The target is a thioesterase family protein from Sulfolobaceae: MLKEGISLQEDFIVKKEHLATTVGSGNVEVLATPCLIAFMENVSLKLVDENIEDKSLTSVGYKIEIRHIAPAPLGARVTIKAILQKIEKRHLLFKVEAYMKDKLIAEGIHERVLVNKEDFIKKVSTS

The starting design is a minibinder of 94 residues: GERAVVVHSGSGDARARIELRPRLVNLEMSYRDSSGEVVSLSRELTSNEPLSDEQIRRFFEGHLARFDASDPATRAAMAEYRAAFERALAEFNQ

Computed backbone of the complex, before any changes:
């Protein structure tokens, strides 16, 4: 059951495909901000999918705003935490954080919208 | 009070730690894959409400999905983790 206050934490290892130089978002070999955002969205998505009873539903990203405070090098273990702070109808508001061990490296707010999977795909395909 | 079960399993390079509490599931798993690399991943679920068996099981299956099941050593580690998880959940529900 999806409820406010539910929290999911997962770790990720920074690989070559996650580097700013690889994805084209920067010239330093560190975890790219867009990949960090992808990790945050992934954890938020899993939190919803694994705690929602109606399997015809999923969530899609609506908004993300973060501060990327510190870099993470290739091979670093990054822990992502997503906390479901608020449910307003189909809108879900998350607090998202990223850590390297005890060090906060990013934080922010992420919003997702619950949708019916088939309905959402159909709308995209017919526009 | 609130029940808590902590199960450690495995030997040598394969280890698991499973922690179950009414509002928390923490899974830590590591092992050496067929290529000789150490794989170590963890995840934790918390809630303001007691977690149901279905939520706990779904969370465990989500953790197992993070591993490369095409690798024989990984499949062996997954089987041991599943056995440990079932023991932990059974104890937790007693």
């Amino acid at each position: 059951m999806l409820k406010e206050g539910i929290s999911l934490q997962e770790d990720f290892i920074v690989k070559k495909e996650h580097l700013a130089t690889t994805v084209g978002s920067g010239n330093v070999e560190v975890l790219a901000t867009p990949c960090l955002i992808a990790f945050m969205e992934n954890v938020s998505l899993k939190l919803v999918d694994e705690n929602i009873e109606d399997k015809s539903l999923t969530s899609v990203g609506y908004k993300i705003e973060i501060r990327h405070i510190a870099p993470a090098p290739l091979g670093a273990r990054v822990t992502i935490k997503a906390i479901l702070q608020k449910i307003e109808k189909r809108h879900l508001l998350f607090k998202v954080e990223a850590y390297m061990k005890d060090k906060l490296i990013a934080e922010g707010i992420h919003e997702r919208v619950l949708v019916n999977k088939e309905d959402f795909i159909k709308k995209v395909s017919t526009s | 009070g609130e029940r808590a079960v902590v199960v450690h399993s495995g030997s040598g390079d394969a280890r698991a730690r499973i922690e179950l509490r009414p509002r928390l599931v923490n899974l830590e798993m590591s092992y050496r894959d067929s290529s000789g690399e150490v794989v170590s991943l963890s995840r934790e679920l918390t809630s303001n409400e007691p977690l149901s068996d279905e939520q706990i099981r779904r969370f465990f299956e989500g953790h197992l999905a993070r591993f490369d099941a095409s690798d024989p050593a990984t499949r062996a580690a997954m089987a041991e983790y599943r056995a440990a998880f079932e023991r932990a959940l059974a104890e937790f529900n007693q």

The site consists mainly of a target strand, Gly5 to Phe12, and a helix carrying Lys46, Glu50 and Asn51. Binder strand 4 pairs with the target strand through backbone hydrogen bonds, Glu44 to target Gln9 and Thr46 to target Ser7. Binder Arg43 forms salt bridges with target Glu10 and Glu50, while binder helix 1 contributes Gln55, Arg58, Phe59 and Arg66.

All structures and changes in binding here are predictions, not measurements. Each round modifies the best design so far, the incumbent. Residues belong to the binder unless marked as the target's.

## Round 1: Thr46Val/Glu61Asp

Under evaluation is Thr46Val/Glu61Asp, and the result is predicted to bind more tightly than the starting design. Valine, a good strand former, keeps the backbone pairing with target Ser7. Position 61, on helix 1, makes no lasting contact before or after, while Arg58 gains a hydrogen bond to the backbone of target Asp49. Neither replacement can be credited separately, and both carry forward.

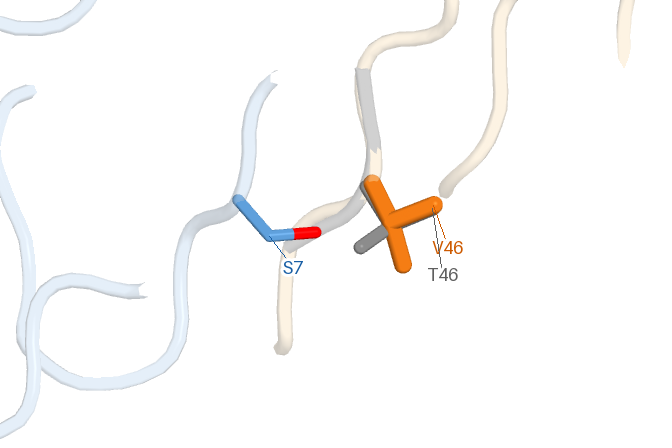
Thr46Val beside target Ser7, with the old side chain gray, the new one orange and the target blue. Here and below, any dashes link polar atoms that lie close in one sampled model; the discussion ignores those that don't recur across predictions.

## Round 2: Leu41Ile/Glu44Ile

The change is Leu41Ile/Glu44Ile, and the predicted hold is far looser. Ile44 keeps the backbone pairing and rests against target Gln9, but position 41 no longer grazes target Asp11 and Arg77. Ser42 and Ser40 lose their hydrogen bonds to those residues, suggesting that this end of strand 4 is disturbed.

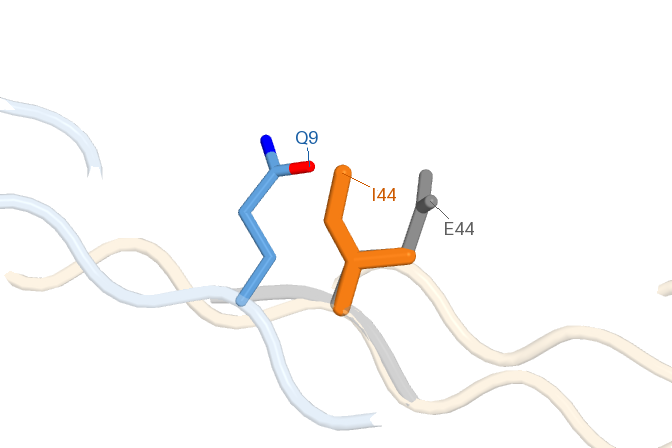
Glu44Ile beside target Gln9.

## Round 3: Arg43Lys

Arg43Lys makes the modelled binding much worse. Arginine lies against target Glu10 and bridges it to target Glu50, whereas lysine yields no reliable placement of the binder. Since the charge is conserved, arginine's reach or its broad guanidinium group probably matters.

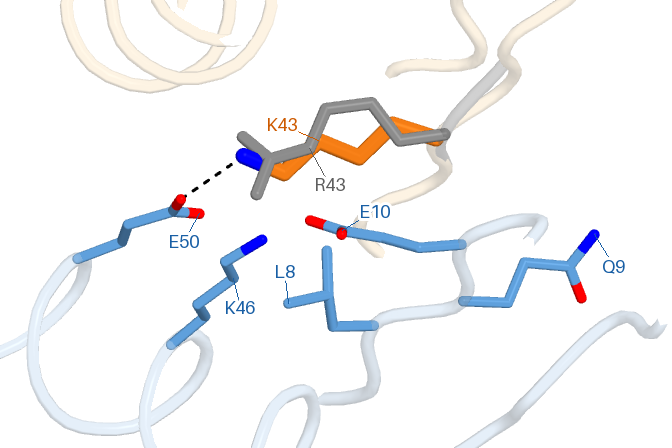
Arg43Lys with target Glu10, Lys46 and Glu50.

## Round 4: Arg43Gln/Leu45Tyr

Following Arg43Gln/Leu45Tyr, the complex shows greatly impaired predicted binding. Gln43 hydrogen-bonds to target Glu10 but cannot form salt bridges. Position 45, also on strand 4, leaves target Ile6 for target Leu8, Leu47 and Asn51, and Arg58 loses its contacts. The new packing apparently cannot repay these losses.

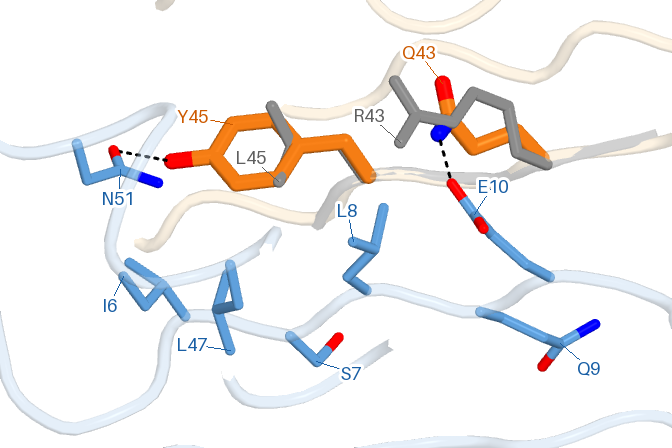
Arg43Gln/Leu45Tyr with target Ile6, Leu8, Glu10, Leu47 and Asn51.

## Round 5: Tyr31Val/Ala76Arg

The sequence containing Tyr31Val/Ala76Arg is predicted to bind more tightly and becomes the incumbent. Neither position, on strand 3 and helix 2 respectively, steadily touches the target in either form. Gln55 gains a hydrogen bond to the backbone of target Met1, so the benefit may be indirect.

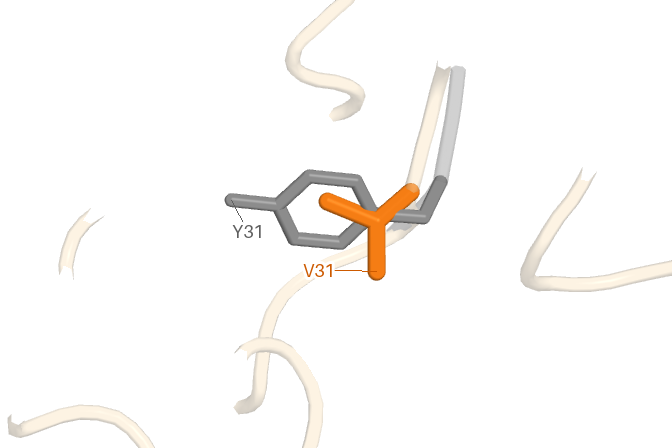
Tyr31Val, with no target residue near enough to draw.

## Round 6: Arg43Trp/Ser47Thr

Arg43Trp/Ser47Thr is evaluated next, giving a far looser predicted binder than the incumbent. Loop residue Ser47 only brushes target Ile6 beforehand, and the new complex is too uncertain for its contacts to be read. Losing the Arg43 salt bridges is a plausible cause, though not an isolated one.

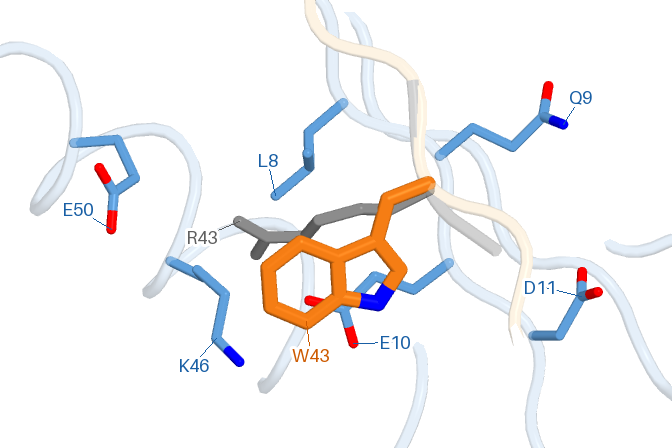
Arg43Trp with target Glu10, Lys46 and Glu50.

## Round 7: Arg58Trp/Phe59Gln

With Arg58Trp/Phe59Gln, the computed hold is about the same, so the incumbent stays. Trp58 gives up arginine's hydrogen bonding but spreads over target Glu50 to Glu53 and Lys55. Position 59 trades packing against target Leu8 for hydrogen bonds to target Asn51 and the Glu50 backbone. Gains and losses seem to cancel.

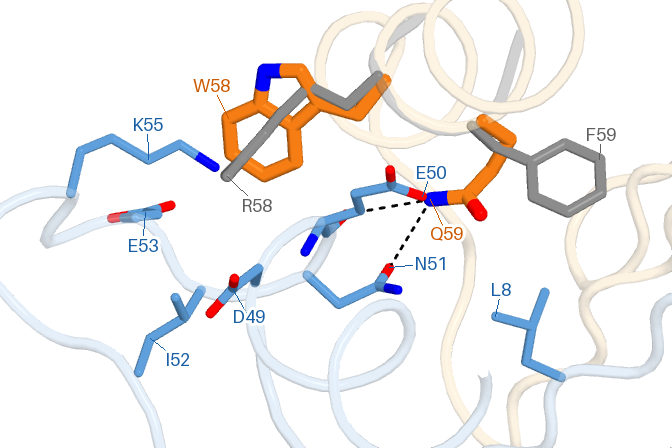
Arg58Trp/Phe59Gln with target Leu8, Glu50, Asn51 and Ile52.

## Round 8: Arg43Lys/Leu45Phe

Arg43Lys/Leu45Phe makes the design bind worse in the prediction. Here lysine retains the salt bridges, and Phe45 reaches beyond target Ile6 to target Leu47 and Asn51. However, Gln55 loses its hydrogen bonds and Arg58 its bond to target Ile52, perhaps because helix 1 is nudged aside.

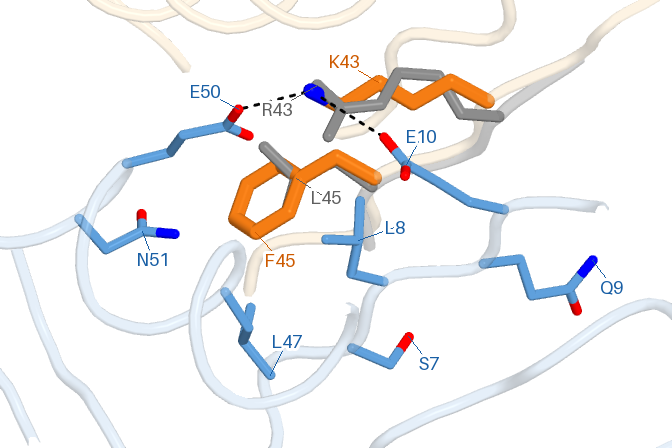
Arg43Lys/Leu45Phe with target Glu10, Leu47, Glu50 and Asn51.

## Round 9: Glu44Leu/Arg58Met

After Glu44Leu/Arg58Met, predicted binding is essentially unchanged, and the pair is not kept. Leu44 adds side-chain contact with target Gln9 to the backbone pairing. Met58 still lies against target Glu50 but lacks arginine's hydrogen bond to target Ile52. Added packing may offset that loss.

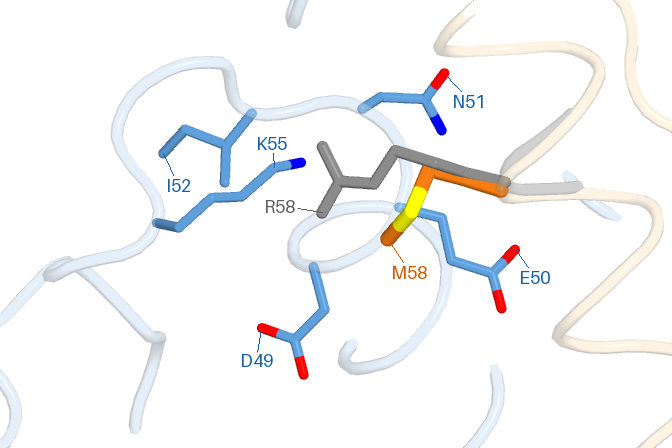
Arg58Met with target Asp49, Glu50 and Ile52.

## Round 10: Phe59Ser

The sequence carrying Phe59Ser is expected to bind more tightly and takes over as incumbent. The ring's contact with target Leu8 disappears, and serine merely skims target Glu50. Arg43 now settles against target Leu8, and Ser47 against target Ile6. A small side chain may ease the fit, although both contacts also arise in round 9 without a net gain.

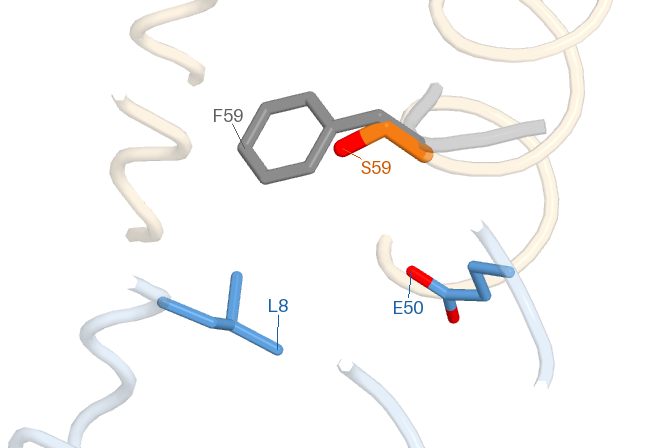
Phe59Ser with target Leu8 and Glu50.

## Round 11: Leu41Glu/Asn48Phe

The pair under test is Leu41Glu/Asn48Phe, and the resulting binder is predicted to be much looser. Phe48 turns a glancing loop contact into packing against target Gly5. Glu41 sits near target Asp11, which loses a backbone hydrogen bond with Ser42 and its salt bridge with Arg66. Repulsion between the carboxylates may contribute.

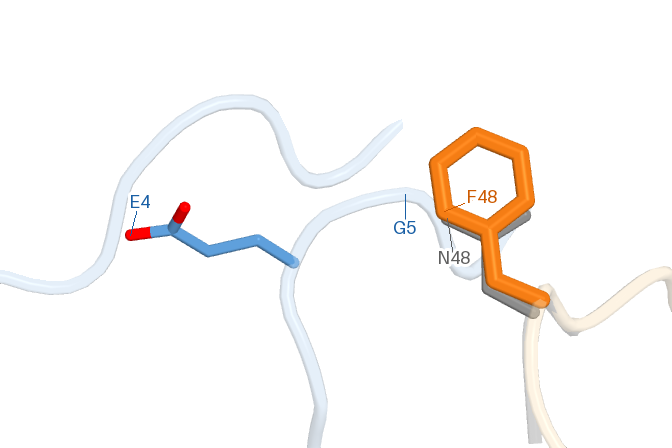
Asn48Phe with target Glu4 and Gly5.

## Round 12: Arg43Asn/Glu49Val

The change is Arg43Asn/Glu49Val, and its modelled effect is a looser hold. In the loop, Val49 lies against target Lys3 as glutamate does. Short, neutral Asn43 hardly reaches the target strand and forms no salt bridges, making it the likelier cause.

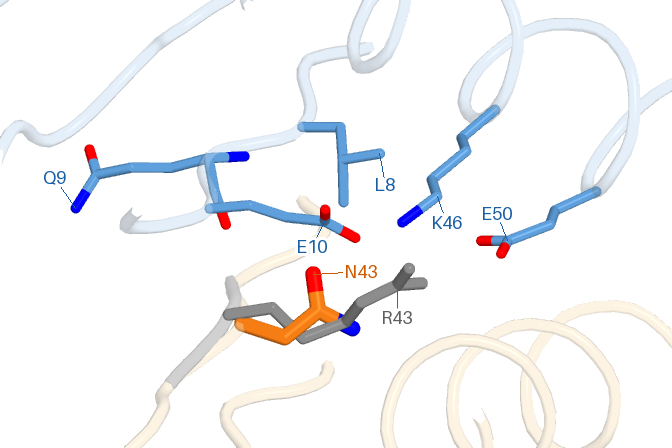
Arg43Asn with target Leu8, Glu10 and Glu50.

## Round 13: Arg43Tyr/Gly62Tyr

Arg43Tyr/Gly62Tyr makes predicted binding far worse. Tyr43 preserves the packing but offers only a hydrogen bond to target Glu50 in place of the salt bridges. On helix 1, Tyr62 presses against target Lys46 and Glu50, where glycine makes little contact. Leu45 and Ser47 both leave target Ile6, suggesting a shifted interface.

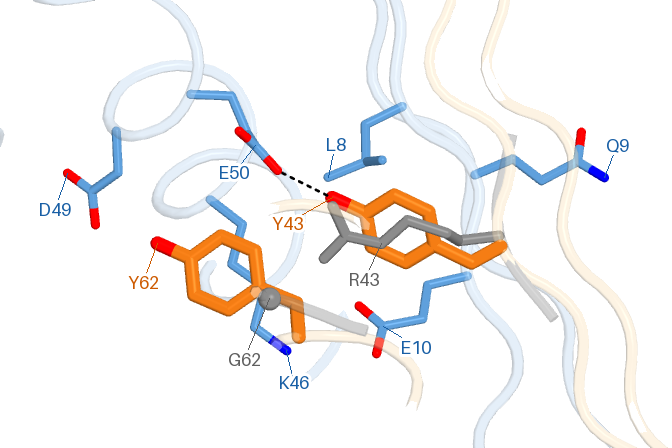
Arg43Tyr/Gly62Tyr with target Glu10, Lys46 and Glu50.

## Round 14: Leu41Arg/Asn48His

Following Leu41Arg/Asn48His, the computed binding is impaired. His48 rests on target Gly5, while position 41 exchanges its faint contacts for a positive charge near target Lys15. That repulsion may outweigh the added packing.

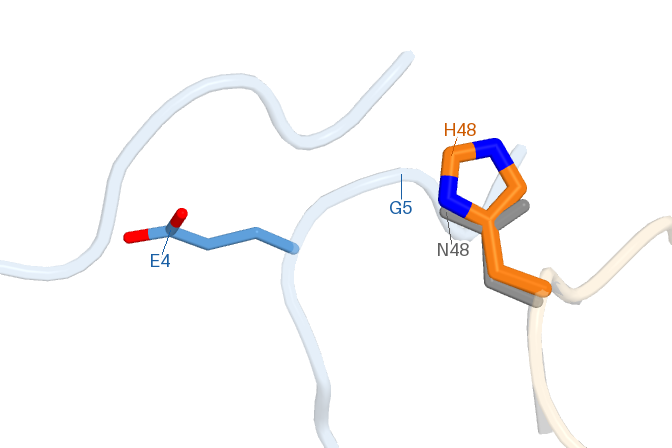
Asn48His with target Glu4 and Gly5.

## Round 15: Asn48His/Gln55Asp

The sequence containing Asn48His/Gln55Asp is predicted to bind more loosely. His48 again meets target Gly5. The shorter Asp55 keeps the bond to target Met1 but loses both hydrogen bonding and packing with target Asn51. This could explain the decline, although His48 is shared with the previous round and may itself be costly.

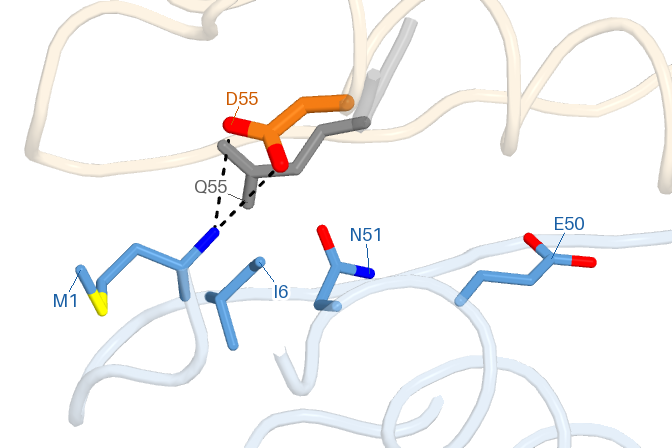
Gln55Asp with target Met1 and Asn51.

## Round 16: Gly62Arg

Gly62Arg is evaluated alone and gives a far looser binder in the model. Where glycine scarcely meets target Glu50, arginine forms salt bridges with target Asp49 and Glu50, while Gln55 loses its bond to target Met1. Taken with Tyr62, this suggests that bulk here disturbs the seating of helix 1, however attractive the new contacts look.

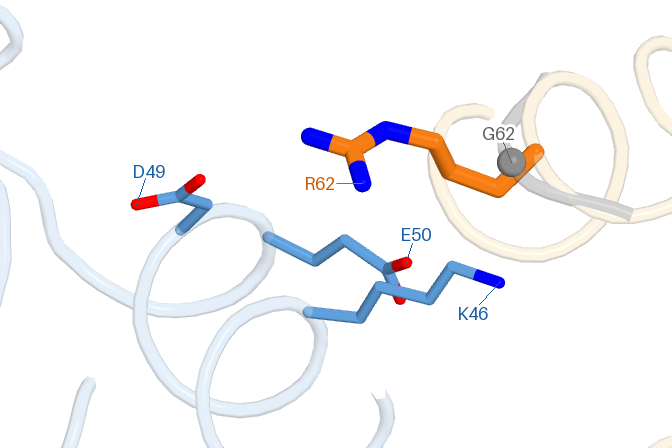
Gly62Arg with target Lys46, Asp49 and Glu50.

## Round 17: Leu41Phe/Ser59Gln

With Leu41Phe/Ser59Gln, the expected hold is looser. Both positions touch the target only lightly, before and after. The cost may lie elsewhere: Arg66 loses its packing against target Glu10 and its salt bridge with target Asp11, and Gln55 releases target Met1.

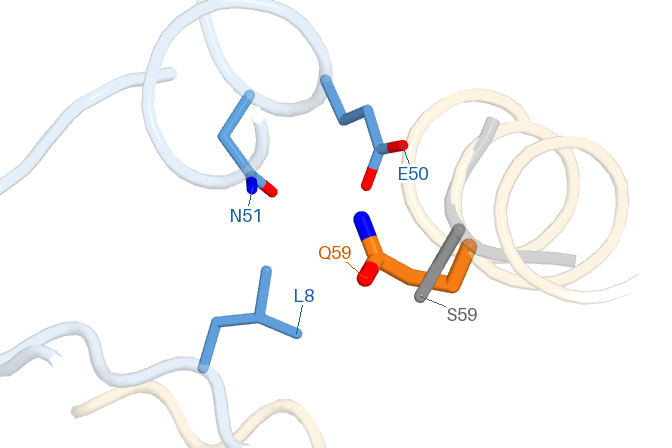
Ser59Gln with target Leu8, Glu50 and Asn51.

## Round 18: Glu44Tyr

Glu44Tyr makes the predicted binding much worse. The backbone pairing with target Gln9 persists, and the contacts do not explain the drop.

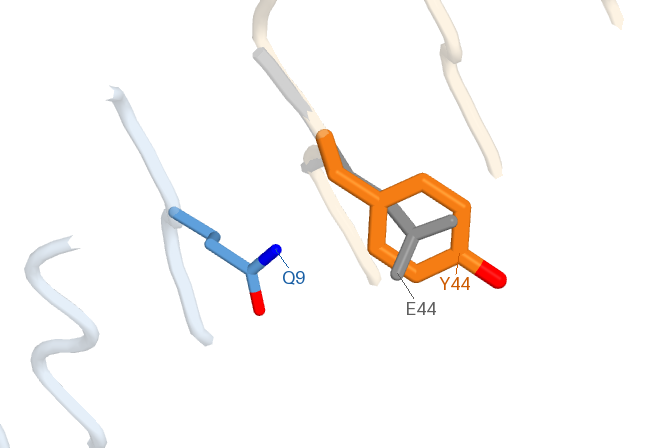
Glu44Tyr beside target Gln9.

## What the target wants

The best design is the incumbent from round 10, carrying Tyr31Val/Thr46Val/Phe59Ser/Glu61Asp/Ala76Arg. It is predicted to bind far better than the start, with a confidently modelled interface.

Its sequence is: GERAVVVHSGSGDARARIELRPRLVNLEMSVRDSSGEVVSLSRELVSNEPLSDEQIRRSFDGHLARFDASDPATRRAMAEYRAAFERALAEFNQ

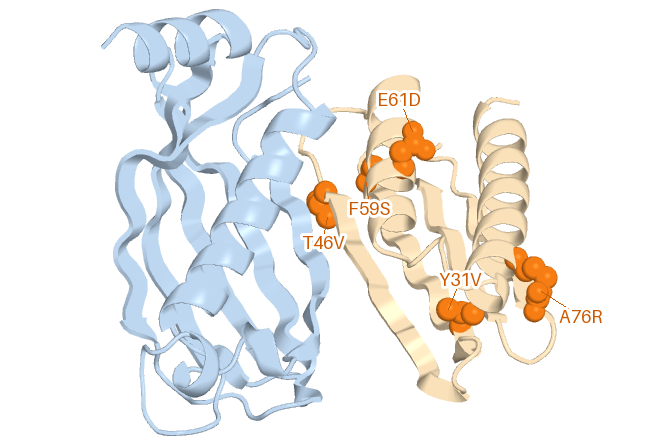
The final complex, target pale blue and binder pale orange, with side chains that differ from the start as orange spheres.

The predictions favor a binder strand paired with target Gln9 and Ser7 through positions 44 and 46, with Ser40 and Ser42 bonded to target Arg77 and Asp11. Above all they favor arginine at 43, spanning target Glu10 and Glu50: every design that replaces it fares worse. On helix 1, the favored design keeps Arg66 against target Glu10 and Asp11, Gln55 bonded to target Met1 and Asn51, and small residues at 59 and 62, serine and glycine. Position 58 appears more tolerant, accepting tryptophan or methionine in paired replacements.

The predictions disfavor tyrosine at 44 and bulk at 62. On the weaker evidence of pairs, they also discourage replacing Leu41, or placing aromatic rings at 45 or 48. Extra contacts are no guarantee of tighter predicted binding here, particularly when they cost existing hydrogen bonds or salt bridges.